Mutating a minibinder against a YwpF-like protein

The binder covers a stretch of beta strands and adjoining loops on a YwpF-like family protein from Bacillaceae. This surface mixes hydrophobic and charged side chains and includes the target's N-terminus. The 76-residue binder meets it with two helices.

Target: MKTFRLVSLMVLHQDEQPSRIEEIPLMDGLIINQEDGENSWIVEAFIEKSYKPIFEKAKQANTKLNLQVTISKKSNDPASLLGEVKIIKEMDNSVSVLLEGNLVPSRLNMAEIVLTDLIQQGLQGEGLLAEFKNRLQEKKKPIQN

Starting binder: MSEELREFARKLKELFKEFVETSIESLEELLEENEENGDEDDDDIVEKIIEFLKRRFRRFVVILEFRVEIFKKKNQ

Structure prediction before any mutation:
Amino acid sequence: MKTFRLVSLMVLHQDEQPSRIEEIPLMDGLIINQEDGENSWIVEAFIEKSYKPIFEKAKQANTKLNLQVTISKKSNDPASLLGEVKIIKEMDNSVSVLLEGNLVPSRLNMAEIVLTDLIQQGLQGEGLLAEFKNRLQEKKKPIQN
Amino acid sequence: MSEELREFARKLKELFKEFVETSIESLEELLEENEENGDEDDDDIVEKIIEFLKRRFRRFVVILEFRVEIFKKKNQ
Repeated sequence: MKTFRLVSLMVLHQDEQPSRIEEIPLMDGLIINQEDGENSWIVEAFIEKSYKPIFEKAKQANTKLNLQVTISKKSNDPASLLGEVKIIKEMDNSVSVLLEGNLVPSRLNMAEIVLTDLIQQGLQGEGLLAEFKNRLQEKKKPIQN
Repeated sequence: MSEELREFARKLKELFKEFVETSIESLEELLEENEENGDEDDDDIVEKIIEFLKRRFRRFVVILEFRVEIFKKKNQ
């Protein structure tokens, strides 16, 4: 197993109208590569109690959360994880939340998202390619609505 | 001790070792931030270190419990 610091966590609420990105302020965090041959990762988020309902609702509904995580340094590119909430543990005024899922490098996921968005805008040919290149060069941050 | 239990124990040893390493890194950053702020007395710094360590170990227990649950499910 290999453990890294989780330094940023965002939840993408695609089921809302409009879709919303919510940053979850971390008091601290860890992300663990389980090295199990299935690309399985554990996300541990240590957060204020006020953010508990987001994770509790997902756990009770047995639904996965669309996460964007930043590992080790805040300047690093974010990665995507479709996370299943496994444990929610209260500690005084704080909560430790454990999620499990597969980590996808942000560059690949970002490219697919950007391309889909541009196709939906109706861009084609040279215009599509130019805007695709421009968006990828500018986007080293989490995907926003 | 079964082979499955030996493998689990090895994974827990690695998890604890990595937890200690990341905890040291985070503690070093805490101390660097206090040096930059200046003027805090030693009692305030000691209290911050103690609270940091208490929280780290409570969180480690949560992770440990989750790993135990995974092991139990695989060996049912």

Every structure and binding outcome here is a computed prediction, with no assay behind it. Each step mutates the template, meaning the best design so far, and is compared with it.

1. I63->R makes predicted binding much weaker. I63, on helix 2, rests against target I32, E44 and L98, whereas the arginine variant cannot be placed on the target with confidence. A long, charged side chain probably fits this largely hydrophobic spot poorly, even with a glutamate nearby. The template stays.

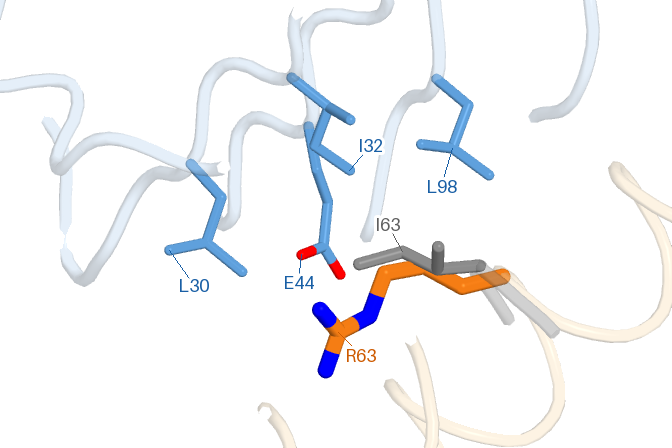
I63->R beside target L30, I32, E44 and L98, with the old side chain gray, the new one orange and target residues blue. In every panel, a dashed line is a polar contact in that particular model; a bond that most other predictions lack is treated as absent in the text.

2. With E14->A + E18->R + I63->T, predicted affinity decreases sharply. On the template's helix 1, E14 hydrogen-bonds to the backbone of target M1 and E18 forms a salt bridge with target K2. The variant has no reliable bound model. Losing that hydrogen bond, reversing a charge and shrinking I63 could each contribute, and none is kept.

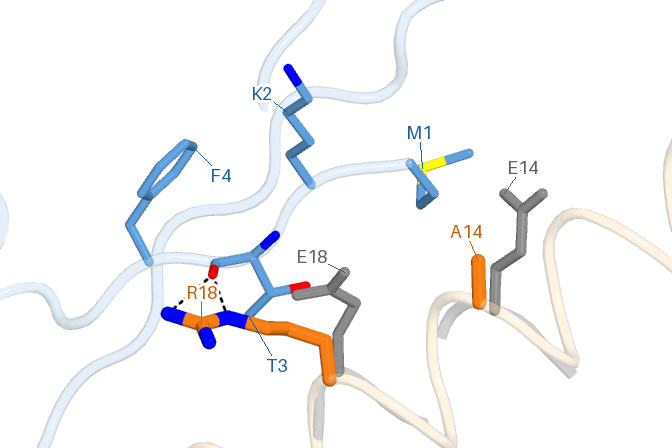
E18->R and E14->A with target M1, K2, T3 and F4.

3. S26->V + F66->Y is predicted to strengthen binding. Valine touches target R5, where serine had no lasting contact. On helix 2, tyrosine keeps the ring against target I42, K86, I87 and L98, while its hydroxyl adds a hydrogen bond to target E100. Either gain could be responsible, and both mutations enter the template.

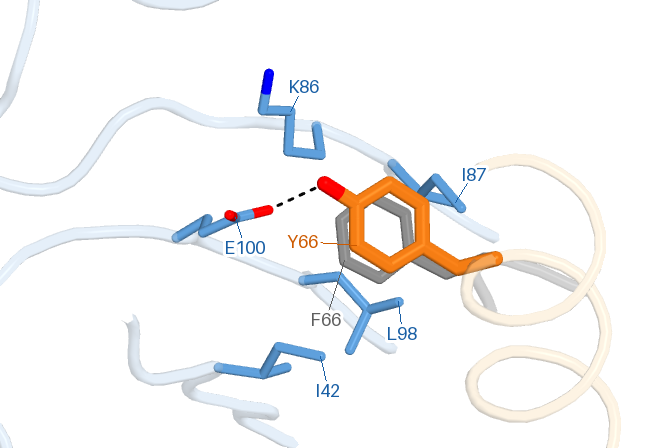
F66->Y among target I42, K86, I87, L98 and E100.

4. V62->T increases predicted affinity. Valine lies against target I87, K89 and L98; threonine gives up L98 but hydrogen-bonds to K89. A similar shape with a hydroxyl seems to suit this partly polar spot, although binder R58 loses its salt bridge to target D92. T62 is carried forward.

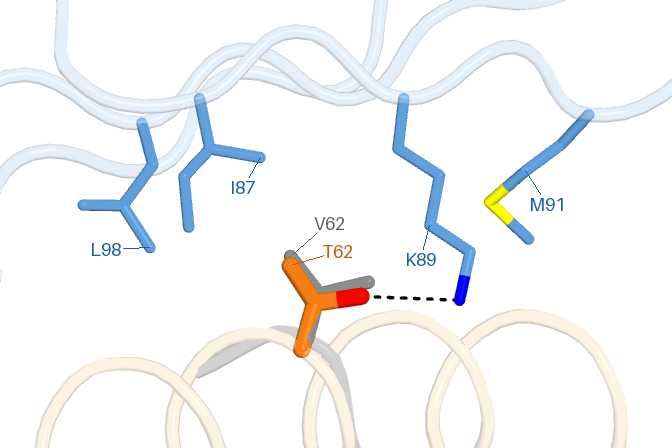
V62->T with target I87, K89, M91 and L98.

5. After L15->F, predicted binding is stronger. This helix 1 residue trades contact with target M1 for T3 while staying on I32, and binder K11 gains a hydrogen bond to the backbone of target Q34. The larger ring may fill the space by the N-terminus better. F15 joins the template.

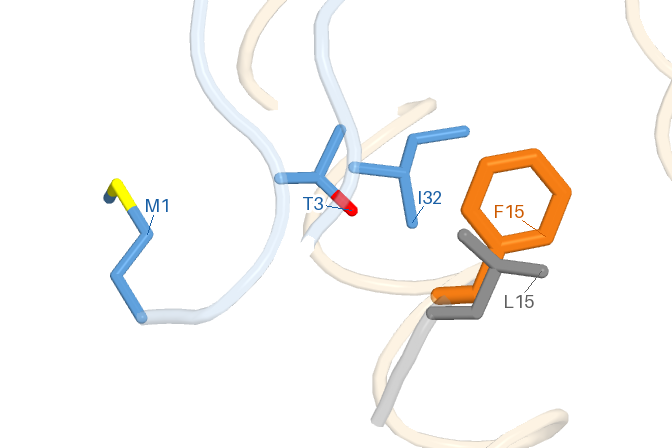
L15->F near target M1, T3 and I32.

6. K11->R + F19->P + I70->V is predicted to weaken binding greatly. K11 hydrogen-bonds to the backbone of target Q34 and E35, which arginine only grazes. Proline loses the contact F19 makes with target L30 and may also distort helix 1. Position 70 is marginal before and out of contact after. The causes cannot be separated, and the set is dropped.

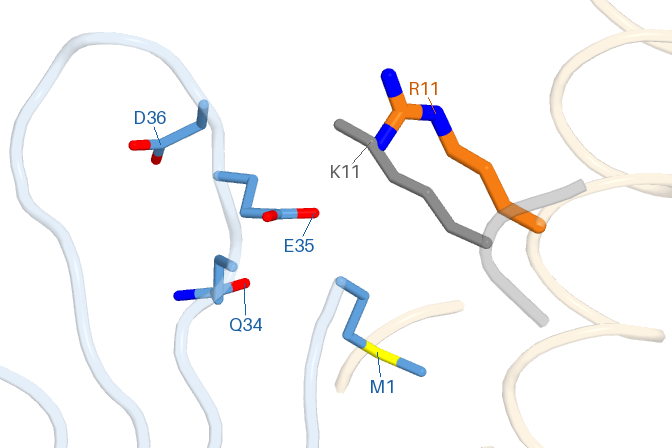
K11->R with target M1, Q34, E35 and D36.

7. Predicted affinity decreases with V26->I + R55->Q + R56->K. The local contacts do little to explain this: isoleucine sits against target R5, glutamine still touches target F46, and lysine keeps the salt bridge to target D28. Further away, binder E14 loses its pairing with target K2. The template is unchanged.

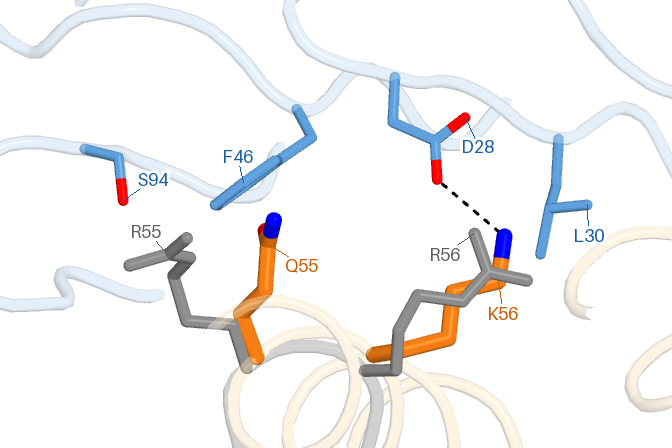
R55->Q and R56->K near target D28, L30 and F46.

8. E51->Q leaves predicted binding about the same. Neither side chain at this helix 2 position makes a lasting contact with the target, so removing the charge plausibly matters little. E51 remains.

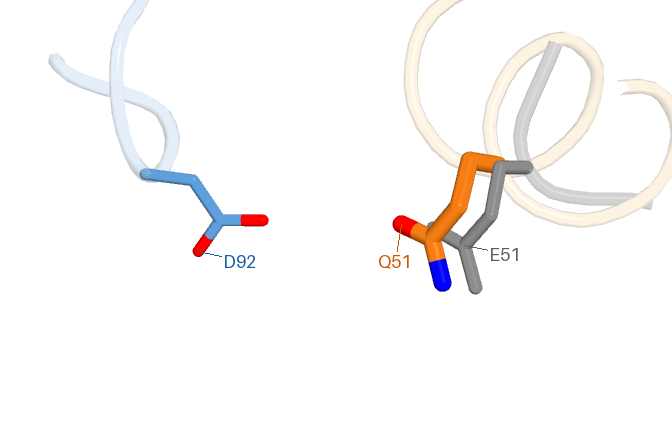
E51->Q with target D92.

9. For E18->D + V26->R + R55->D, predicted binding is stronger. The shorter D18 forms a salt bridge with target K2 and retains a hydrogen bond to the backbone of T3, though it gives up other hydrogen bonds there. R26 reaches target D28 and hydrogen-bonds to the backbone of M27, despite lying near the positive R5. D55 still touches target F46, and binder R10 now pairs with target E35. No single mutation can take the credit, and all three are adopted.

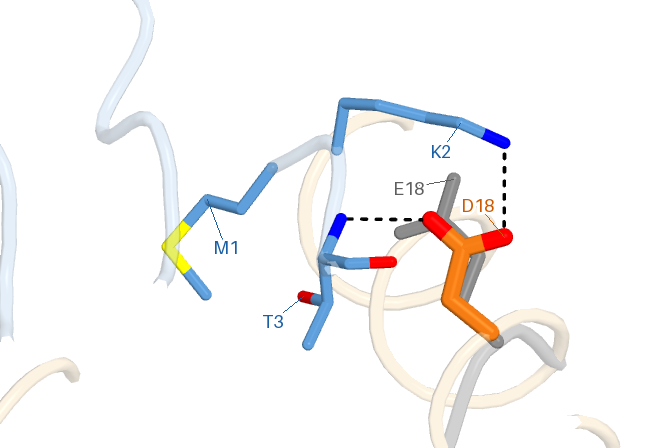
E18->D beside target M1, K2 and T3.

10. T22->L has little effect on predicted affinity. The helix 1 side chain switches from target R5 and L30 to T3 and F4, while binder K11 and E14 lose hydrogen bonds to target M1. Gains and losses may cancel, and T22 stays.

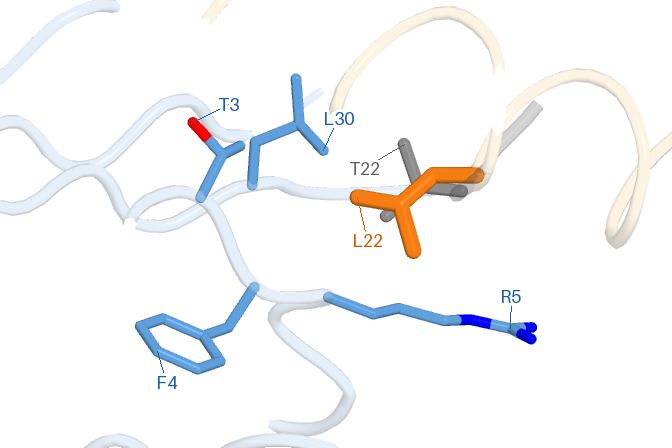
T22->L with target T3, F4, R5 and L30.

11. With E7->K + E51->Q, predicted binding is essentially unchanged. Lysine removes a negative charge close to target E35, and Q51 hydrogen-bonds to target D92. However, binder R10 loses its salt bridge to E35, which may offset those gains. Neither mutation is retained.

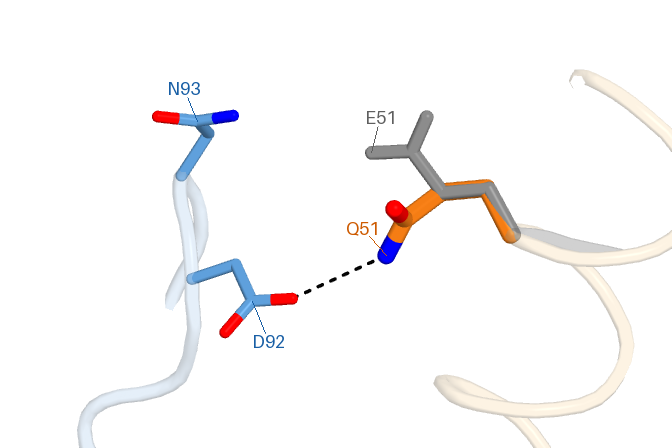
E51->Q near target D92 and N93.

12. R67->F neither strengthens nor weakens predicted binding appreciably. On helix 2, arginine touches target M1, Q34 and I42 and hydrogen-bonds to Q34. Phenylalanine exchanges Q34 for target I32, so hydrophobic packing can apparently stand in for the polar contact. The template keeps R67.

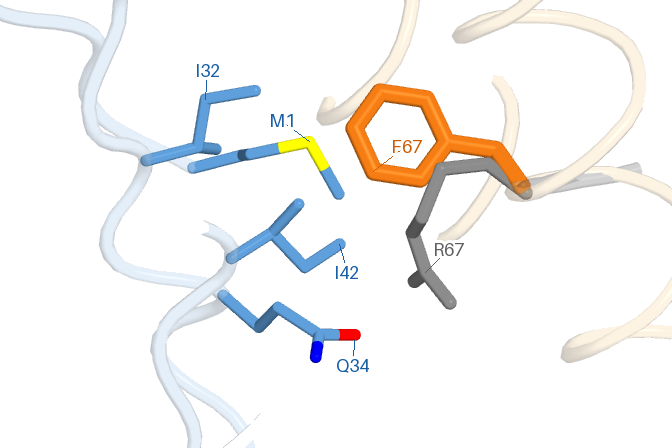
R67->F among target M1, I32, Q34 and I42.

13. Predicted affinity holds steady with L12->V + E51->R. L12 only brushes target M1, and valine makes no lasting contact. R51 scarcely reaches target D92 and forms no salt bridge. Both positions look peripheral, and the template stands.

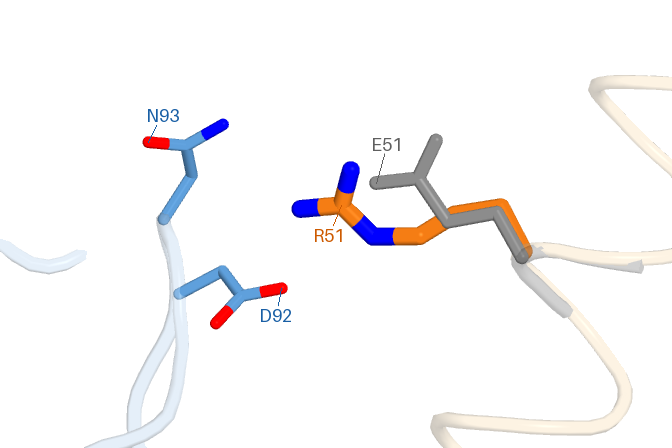
E51->R with target D92 and N93.

14. F19->K + E25->D + R58->E is predicted to weaken binding. K19 loses the hydrophobic contact with target L30, and the shorter D25 no longer pairs with target R5. On helix 2, position 58 swaps a salt bridge with target D92 for one with K89. The binder also shifts on the surface, which makes the cause harder to locate. These mutations are discarded.

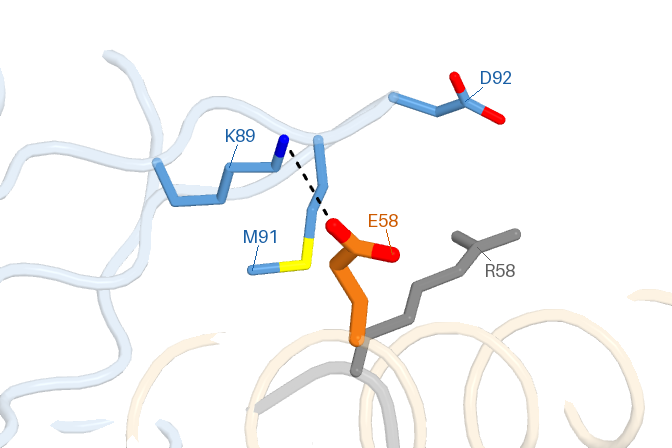
R58->E beside target K89, M91 and D92.

15. E14->M + D18->Q decreases predicted affinity. E14 hydrogen-bonds to the backbone of target M1 and K2, which the methionine side chain cannot do. Q18 hydrogen-bonds to target T3 but has no charge to pair with K2. Together these losses suggest that the N-terminus prefers acidic partners, and both acids stay.

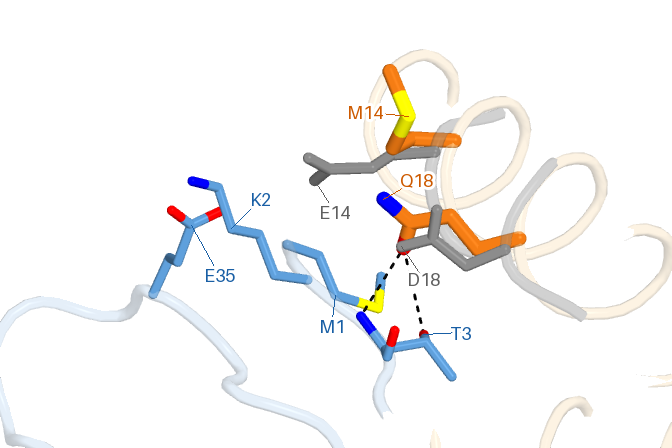
D18->Q and E14->M with target M1, K2, T3 and E35.

16. Predicted binding is far weaker with R26->W + R59->N. R59, on helix 2, forms salt bridges with target D28 and E44; asparagine replaces them with a hydrogen bond to E44. Tryptophan lies on target F4, R5 and L30 but loses the bond to the M27 backbone, and the binder moves. Removing positive charge around D28 is a likely cause, though neither mutation is tested alone. Both arginines remain.

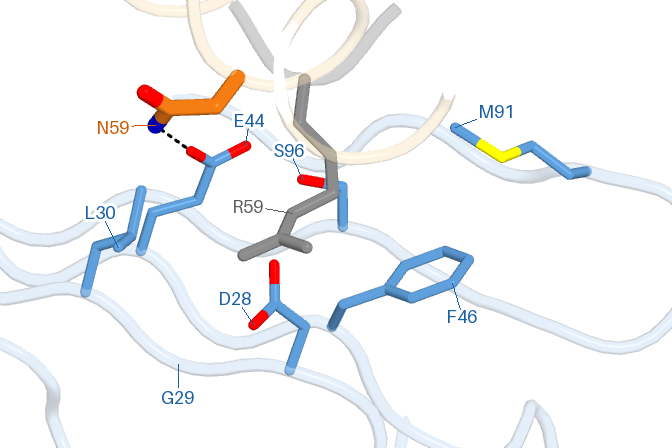
R59->N near target D28, L30, E44, F46 and M91.

17. F15->N + R26->E brings a large decrease in predicted affinity. Asparagine hydrogen-bonds to target T3 but lacks the ring that covered it. E26 gains a salt bridge with target R5, yet sits near the negative D28 and loses the M27 backbone bond. The new polar contacts apparently fail to compensate, and the template is kept.

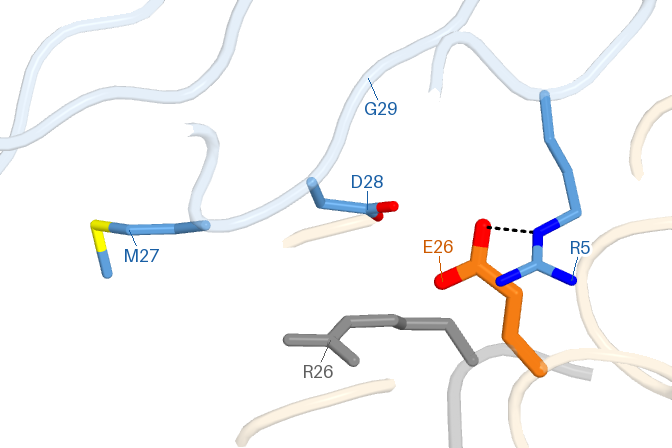
R26->E with target R5, M27, D28 and G29.

18. R58->E alone leaves predicted binding roughly level. Glutamate gives up the salt bridge with target D92, stays on M91 and also touches K89. That bridge therefore seems dispensable, which points toward F19->K, E25->D or their combination with this mutation as the problem in step 14. R58 stays.

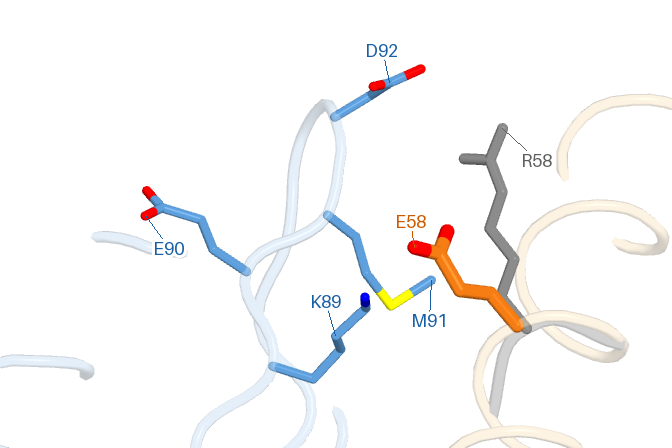
R58->E with target K89, E90, M91 and D92.

The best design is the template from step 9, carrying L15->F + E18->D + S26->R + R55->D + V62->T + F66->Y. Its predicted binding is much stronger than that of the starting binder, and its interface is modelled with confidence.

Final binder: MSEELREFARKLKEFFKDFVETSIERLEELLEENEENGDEDDDDIVEKIIEFLKDRFRRFVTILEYRVEIFKKKNQ

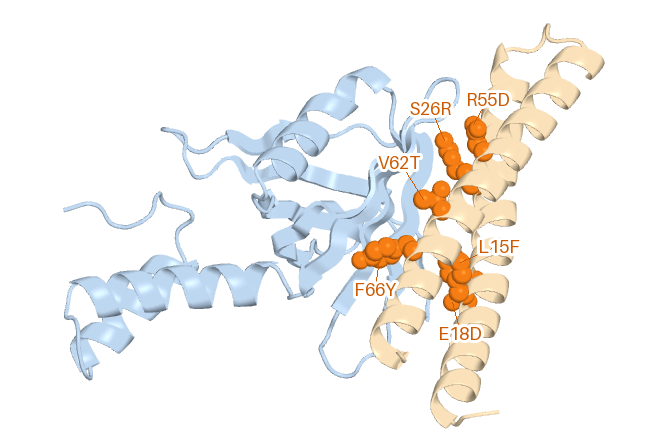
The final complex, with the target pale blue, the binder pale orange and side chains that differ from the start as orange spheres.

On helix 2, the predictions favor a hydrophobic residue at binder position 63, against target I32 and L98, and a small hydroxyl-bearing one at 62, beside target K89. On helix 1, they favor an aromatic ring at 15, by target M1 and T3. Each of these preferences rests on a single mutation.

The remaining preferences are inferred from combined mutations. The predictions favor tyrosine at binder position 66 for target E100, acids at 14 and 18 for the target's N-terminus, and lysine at 11 for the backbone of target Q34 and E35. They also favor phenylalanine at 19 over target L30, glutamate at 25 for target R5, and arginines at 26 and 59 around target D28. Binder positions 22, 51, 58 and 67 tolerate the replacements tried. The clearest thing to avoid is arginine at 63, and the models also argue against proline within helix 1, polar replacements for its aromatic residues, and stripping the charges that face target K2, D28 and E44.